Q: The target is an HTH asnC-type domain-containing protein from Sphingomonadales.

Target sequence: MKLDRIDIKILRKLQTSGRISNVDLAEAVGLSASPCLARIKKLEAAGIVIGYNAHFDLAKLGDFVTAYVQVILKNHRRAEAERFERAVLRIAEVVEFHMVNGKFDYLVKIVAQGYDGPARILEQIWQADLGIQSYSIFIVSSTPIRNSSLPLSD

Starting minibinder: GTTVDFIFTDEGVARQVARYARREARKLREAVGGRVSVALITLPPAGGRPRFKVRIALGPPADERQRQAQYAMRRSVFVYATRFILRHFARQ

In silico complex, binder last:
């Protein structure tokens, strides 16, 4: 699907105003309501817009600790890797999970409450005997950019 | 075995965490035995600043007592490091 300038304007506006009404969105991009809605529906059907979510300031919600963890598995056979991946996907406190190409196999972002929160999550992963050789822990001290918009341009 | 690395940008924090981890490693060896070692490693600079790694190397646990003790040590070091990082950041 090729995106035109109006589609890009719609996407840019949705990034910053996800609760915007169709009427207001149409006005912002120079359309009447019906054509704007049709474009939004096409973007959704094409899988370009996959969802709408709220963003939170975790510091106002509690004593959350964020840690990034680099994981190296002992064995890179597909079955072993899939077992690890399935187990990690069941853990709610794992909020990002990436297979990466480099000096380690996975990058995991853990958000958990309390000073020992990420340690409890890592132990849960460890106790499942998932073939972990090593992991490296990066405790997040600050997040200068949070929920940045994509640099979409027409 | 298993290797756990903690990465820091502050040498003082890394040294304190390493010192604490060495005490915990000694306690673990005395209580339940097994291989455990702690190293403080200075890494090549990134962005003009040196990085520091506290490496905890744990041999395979021989039984459930060693496994639980290894977890208690890792958790203790994690809490200690987290307190230092968050305290240091809050003062800036």
């Amino acid at each position: 699907m090729k995106l035109d300038r109006i589609d890009i304007k719609i996407l840019r506006k949705l990034q910053t105003s996800g609760r915007i009404s169709n009427v207001d969105l149409a006005e912002a991009v120079g359309l009447s309501a019906s054509p704007c809605l049709a474009r939004i529906k096409k973007l959704e059907a094409a899988g370009i817009v996959i969802g709408y979510n709220a963003h939170f300031d975790l510091a106002k919600l509690g004593d959350f600790v964020t840690a990034y963890v680099q994981v190296i598995l002992k064995n890179h056979r597909r079955a072993e890797a899939e077992r690890f991946e399935r187990a990690v996907l069941r853990i709610a406190e794992v909020v990002e999970f990436h297979m990466v190409n480099g000096k380690f196999d996975y990058l995991v972002k853990i958000v958990a409450q309390g000073y020992d929160g990420p340690a409890r999550i890592l132990e849960q992963i460890w106790q499942a005997d998932l073939g972990i050789q090593s992991y490296s822990i990066f405790i997040v001290s600050s997040t200068p950019i949070r929920n940045s918009s994509l640099p979409l341009s027409d | 075995g298993t290797t756990v690395d903690f990465i820091f940008t502050d040498e003082g924090v890394a040294r304190q965490v390493a010192r604490y981890a060495r005490r915990e490693a000694r306690k673990l060896r005395e209580a339940v035995g097994g291989r455990v070692s702690v190293a403080l490693i200075t890494l090549p600079p990134a962005g003009g600043r040196p990085r520091f790694k506290v490496r905890i190397a744990l041999g395979p646990p021989a039984d459930e007592r060693q496994r639980q003790a290894q977890y208690a040590m890792r958790r203790s070091v994690f809490v200690y490091a987290t307190r230092f990082i968050l305290r240091h950041f809050a003062r800036q």

A: All structures and binding outcomes here are computed predictions, not measurements.

Q: The first step is Phe78Leu, in the binder's second helix, where phenylalanine rests against the target's Pro118, Ala119 and Ile137. What happens to binding?

A: Predicted binding increases, making this the incumbent, the design that subsequent edits build on. Leucine keeps those contacts and adds target Leu122. Binder Gln68 and Tyr71 gain hydrogen bonds to target Gln127 and the Trp126 backbone, respectively, though binder Arg74 loses its salt bridge to Glu123. A smaller hydrophobic side chain may let the helix settle better.

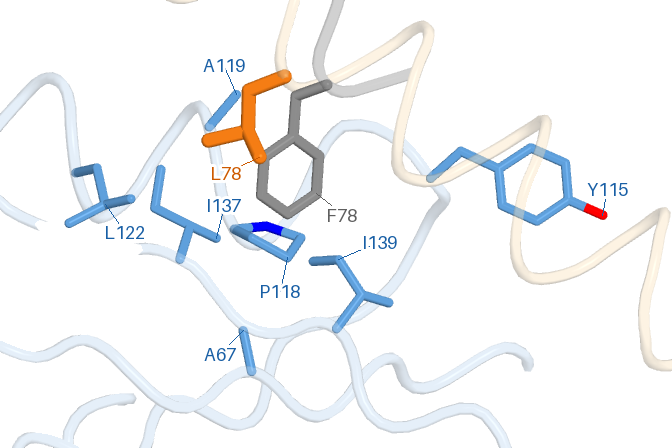
Phe78Leu, with the old side chain gray, the new one orange, and target residues including Pro118, Ala119, Leu122 and Ile137 blue. Dashes in these pictures mark polar contacts in a single prediction; the text goes by what most predictions agree on, which may be fewer bonds.

Q: Binder Arg75, on that helix, forms salt bridges with target Asp116 and Glu123. Is Arg75Leu harmful or helpful?

A: Harmful, the predictions suggest. Leucine touches target Ala119, but the salt bridges go, as do the hydrogen bonds just gained. This acidic patch probably prefers a positive partner.

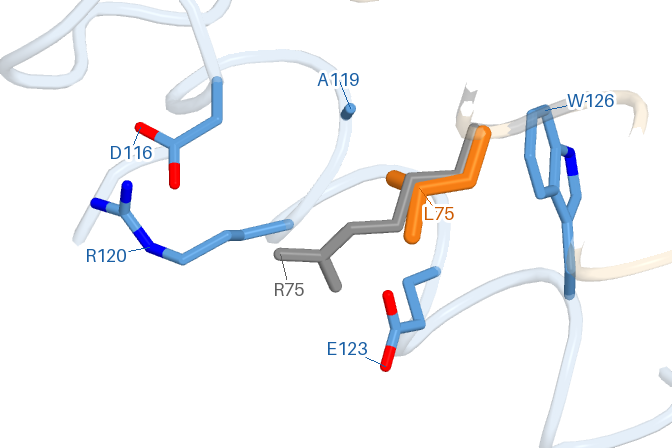
Arg75Leu beside target Asp116, Ala119 and Glu123.

Q: On the same helix, Gln68 hydrogen-bonds to target Gln127, while Arg87 grazes target Tyr115. Does Gln68Ala/Arg87Glu give better affinity than the incumbent has?

A: No, poorer predicted affinity. Alanine makes no lasting contact, and glutamate still only grazes Tyr115. The missing hydrogen bond is a plausible cause, but the two edits are not separated.

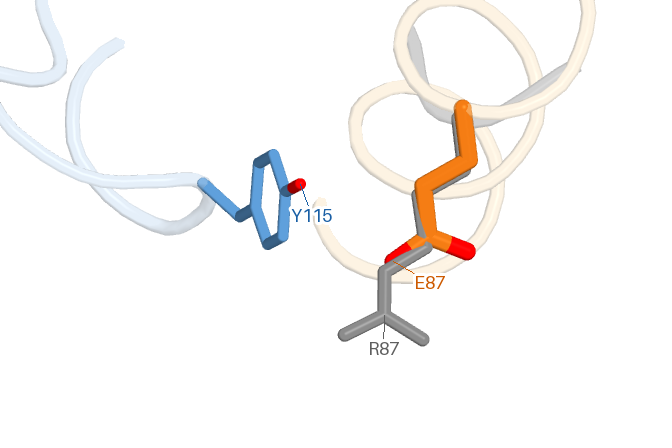
Arg87Glu beside target Tyr115.

Q: Binder Leu78 nestles among target Pro118, Ala119, Leu122 and Ile137, and Phe89, late in the helix, meets target Ser141. Does Leu78Ala/Phe89Gln undermine what the incumbent does well?

A: Yes, it undermines modelled binding. Glutamine still meets Ser141, but alanine reaches only Ala119. Binder Gln68 and Tyr71 lose their hydrogen bonds, and Arg75 its bridge to target Glu123. Alanine may be too small for this patch, although either edit could contribute.

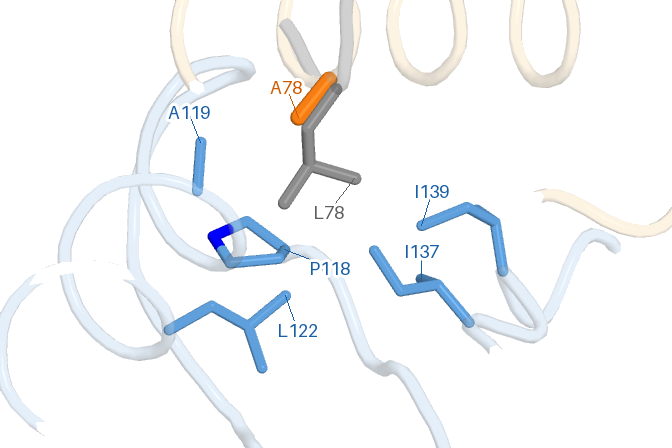
Leu78Ala among target Pro118, Ala119, Leu122 and Ile137.

Q: Arg67, in the binder's second helix, has no stable target contact. Does the Arg67Phe variant bind more tightly or more loosely than the incumbent?

A: More loosely, by prediction. The ring merely brushes target Trp126, and binder Gln68 loses its bond to Gln127. It seems to add too little packing to offset that loss.

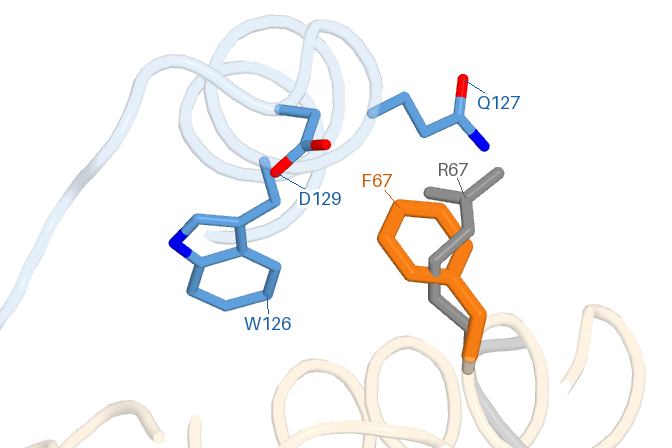
Arg67Phe near target Trp126, Gln127 and Asp129.

Q: Arg75Glu reverses the binder charge that pairs with target Asp116 and Glu123. Rate it as positive, negative or null for affinity.

A: Negative, as computed. Glutamate sits close to the similarly charged Glu123, and binder Gln68 again loses its hydrogen bond. Together with Arg75Leu, this suggests that the positive charge matters.

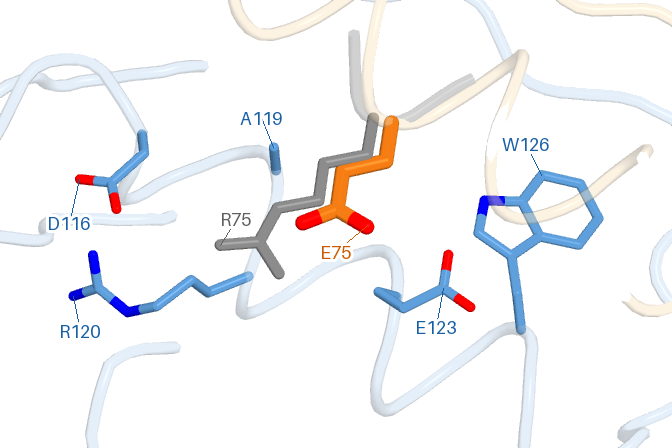
Arg75Glu beside target Asp116 and Glu123.

Q: Leu86, on the binder's second helix, lies against target Val65, Tyr115 and Ile139. What happens to binding with Leu86Trp?

A: Predicted binding stays put, so leucine remains. Tryptophan leans on target Asp63 instead, perhaps trading one contact surface for another of similar worth.

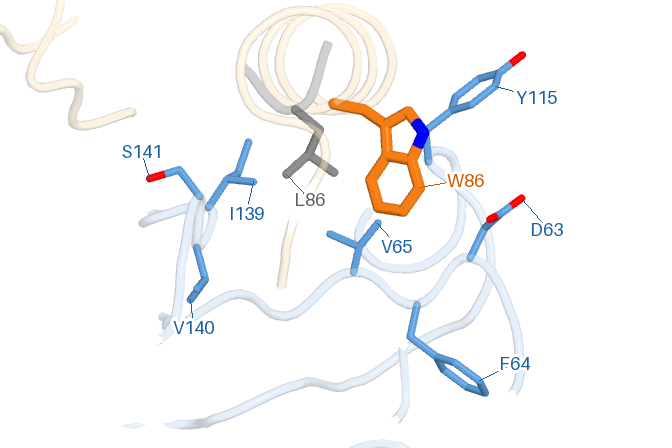
Leu86Trp with target Asp63, Val65, Tyr115 and Ile139.

Q: Arg74, on the same helix, rests on target Trp126. Is Arg74Leu harmful or helpful?

A: Helpful, according to the prediction, and this becomes the incumbent. Leucine also rests on Trp126, and binder Thr2 gains contact with target Tyr135. With no salt bridge left at position 74, a compact nonpolar side chain probably suits the aromatic surface better.

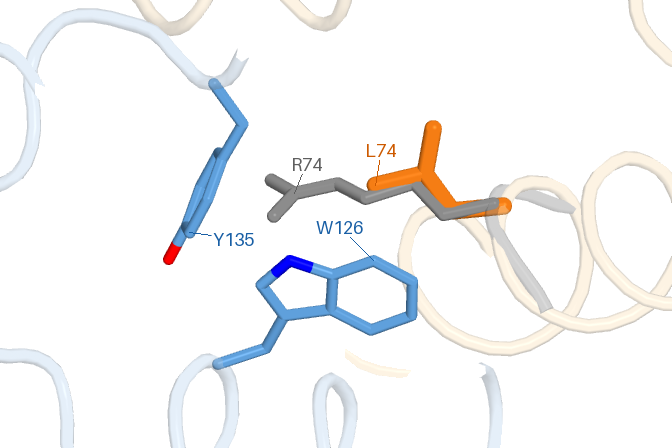
Arg74Leu beside target Trp126 and Tyr135.

Q: Ile7, in the binder's first strand, pairs backbones with target Ile137 and touches Phe138, while binder Arg87 skims target Tyr115. Does Ile7His/Arg87Glu give better affinity than the incumbent has?

A: Yes, better predicted affinity, and both edits carry forward. Histidine keeps isoleucine's contacts and adds a hydrogen bond to target Ser136, while glutamate still skims Tyr115. The new bond may explain the gain, but neither edit appears alone.

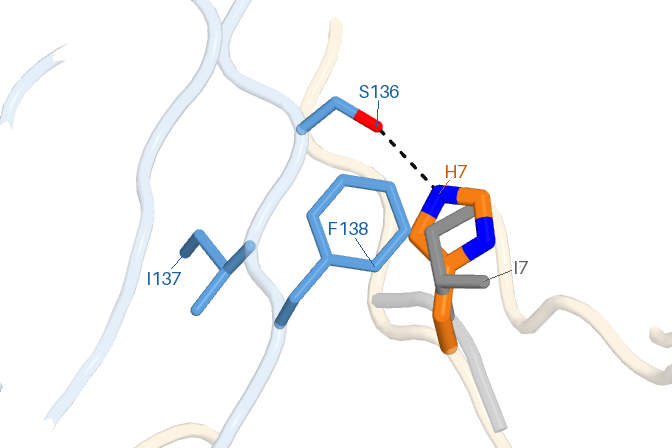
Ile7His beside target Ser136, Ile137 and Phe138.

Q: In the binder's second helix, Arg83 contacts target Tyr115 and Phe89 contacts target Ser141. Does Arg83Met/Phe89Tyr undermine the incumbent's binding?

A: No, it is expected to keep pace, though it is not adopted. Both replacements keep the same partners, suggesting that these contacts depend more on bulk than on exact chemistry.

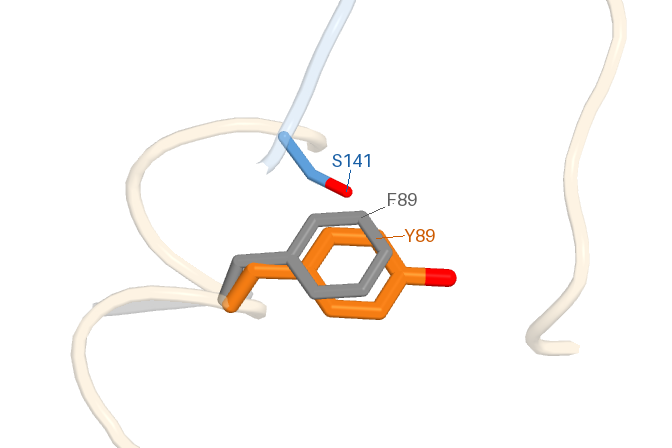
Phe89Tyr beside target Ser141.

Q: Val79, midway along that helix, touches target Asp116. Does Val79Thr bind more tightly or more loosely?

A: Neither; it is predicted to bind about as well, so valine stays. Threonine touches target Tyr115 as well as Asp116, while binder Leu78 loses contact with target Leu122. Its similar branched shape probably makes it an even substitute.

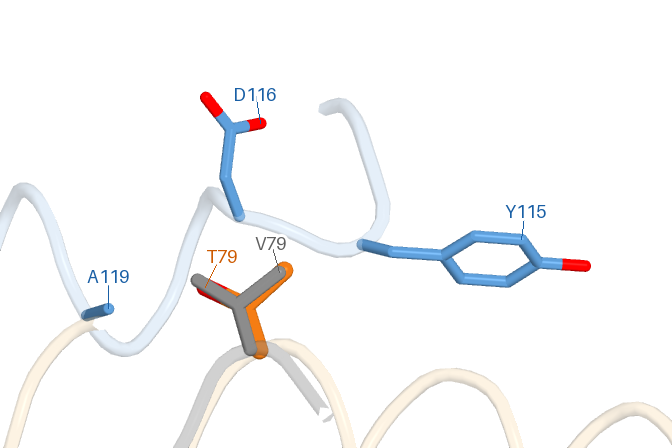
Val79Thr near target Tyr115, Asp116 and Ala119.

Q: Phe6, in the binder's first strand, sits against target Ile137. Rate Phe6Ile as positive, negative or null for affinity.

A: Null, most likely, going by the prediction, and the incumbent stands. Isoleucine hardly reaches Ile137, and binder Val4 and Leu78 lose contact with target Tyr135 and Leu122, respectively. The contacts do not explain why this costs so little.

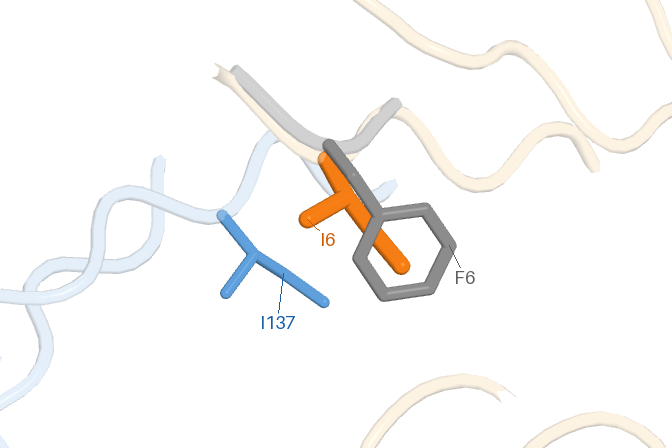
Phe6Ile beside target Ile137.

Q: Suppose Phe6Leu replaces that same ring against target Ile137. What happens to binding?

A: Computed binding holds steady, so phenylalanine stays. Leucine keeps the Ile137 contact, with the same losses at binder Val4 and Leu78. An aromatic ring seems dispensable here.

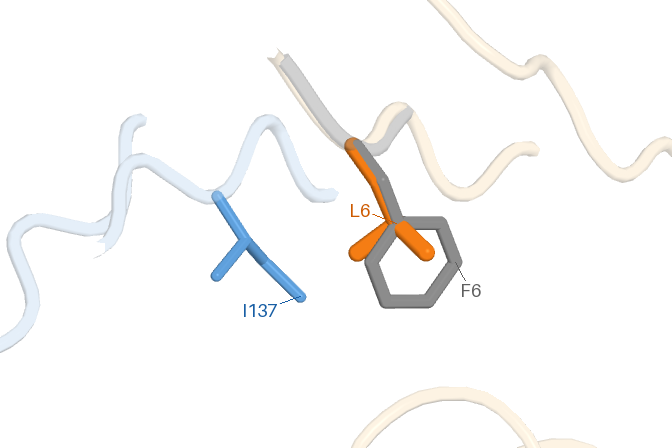
Phe6Leu beside target Ile137.

Q: Asp5, on the same strand, makes backbone hydrogen bonds with target Tyr135 and Ile137 and touches Ser136. Is Asp5Phe harmful or helpful?

A: Neither, in the prediction, and the incumbent is unchanged. Those contacts all persist, and binder Gly1 gains a backbone hydrogen bond to target Lys74. Position 5 probably works mainly through its backbone.

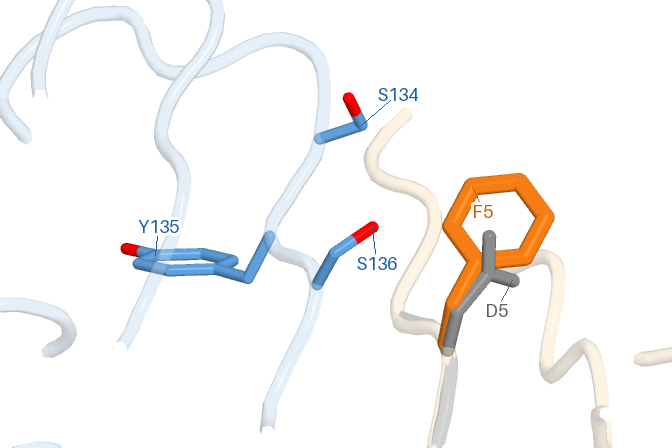
Asp5Phe alongside target Ser134, Tyr135 and Ser136.

Q: Ala57, in the binder's third strand, has no lasting target contact, while Val79 touches target Asp116. Does Ala57Arg/Val79Thr improve on the incumbent's affinity?

A: No, predicted affinity is about equal, and neither edit is kept. Arginine finds no stable partner, and threonine again meets target Tyr115 and Asp116. Since Val79Thr alone is also neutral, Ala57Arg appears to add little.

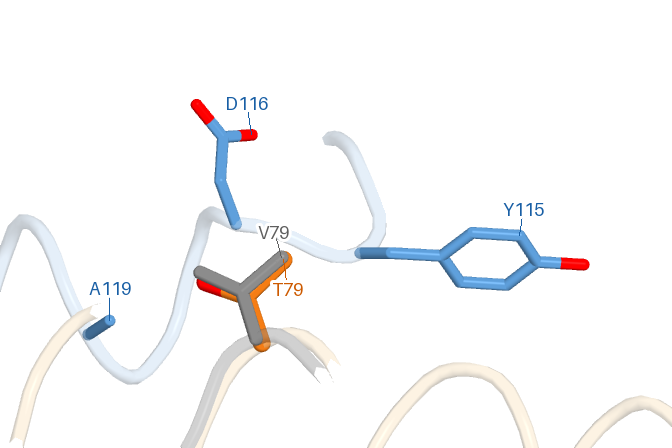
Val79Thr, from the paired edit, near target Tyr115, Asp116 and Ala119.

Q: Binder Thr9, in a loop, and Val17, in the first helix, make no sustained contact with the target. Does Thr9Asn/Val17Thr undermine the incumbent?

A: No, modelled binding keeps pace, and the incumbent stays. Neither new residue engages the target, which likely explains the tie.

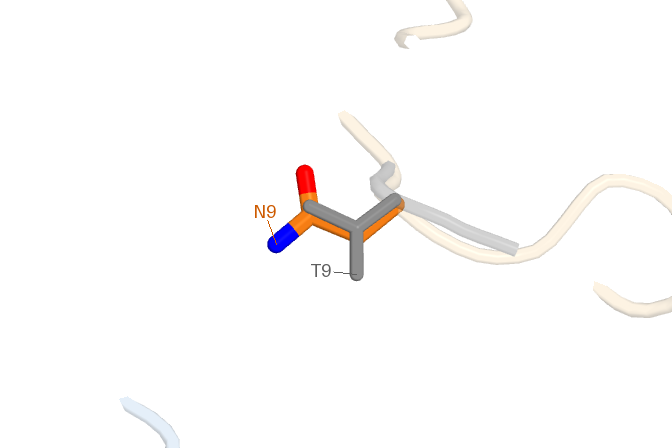
Thr9Asn, with no target residue close enough to draw.

Q: Tyr71, in the binder's second helix, hydrogen-bonds to the backbone of target Trp126 and lies against Trp126 and Gln127. Does Tyr71Phe bind more tightly or more loosely?

A: Neither; expected binding is similar, so tyrosine stays. Phenylalanine lacks the hydrogen bond but preserves the packing, suggesting that the hydroxyl contributes little.

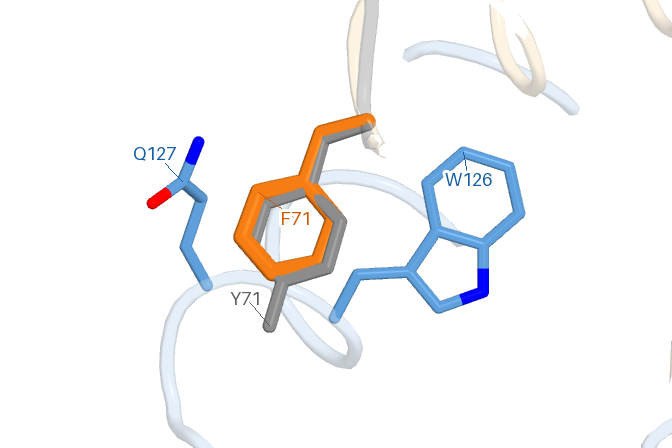
Tyr71Phe beside target Trp126 and Gln127.

Q: Which design ranks best overall?

A: The one carrying Ile7His/Arg74Leu/Phe78Leu/Arg87Glu. It ranks far above the start in the predictions, with a confidently modelled interface.

Its sequence: GTTVDFHFTDEGVARQVARYARREARKLREAVGGRVSVALITLPPAGGRPRFKVRIALGPPADERQRQAQYAMLRSVLVYATRFILEHFARQ

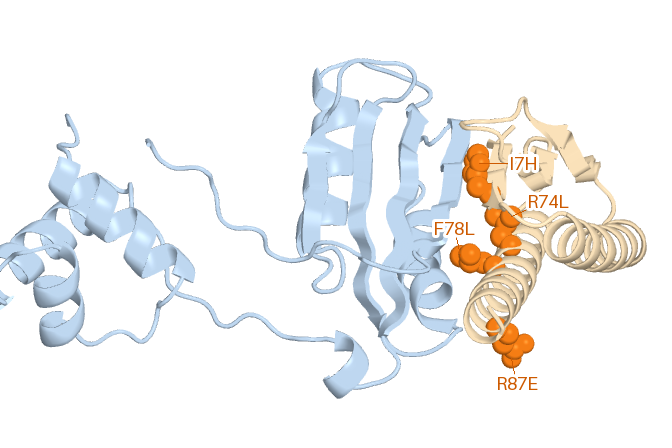
The whole final complex, with the target pale blue, the binder pale orange and side chains that differ from the start as orange spheres.

Q: What does this target want from a binder?

A: The predictions favor a strand that pairs with the target's backbone from Gln133 to Ile137, plus a helix covering the neighboring surface. On the binder strand, position 5 accepts aspartate or phenylalanine, and position 6 accepts several hydrophobic side chains. Histidine at 7, favored in combination with Glu87, offers a hydrogen bond to target Ser136.

On the binder helix, they favor leucine at 78 for the patch around target Pro118, Ala119 and Ile137, leucine at 74 against target Trp126, and arginine at 75 facing target Glu123. Either tyrosine or phenylalanine serves at 71, and glutamine at 68 looks worth keeping, since its bond to target Gln127 disappears in every poorer variant. Binder Thr82, Ile85 and Leu86 together cover target Val65, Tyr115 and Ile139, with some latitude at binder positions 79, 83, 86 and 89.

The predictions argue against removing or reversing the binder's charge at 75 and against phenylalanine at 67. Alanine at 68 or 78 also looks unfavorable, though that evidence comes only from paired edits.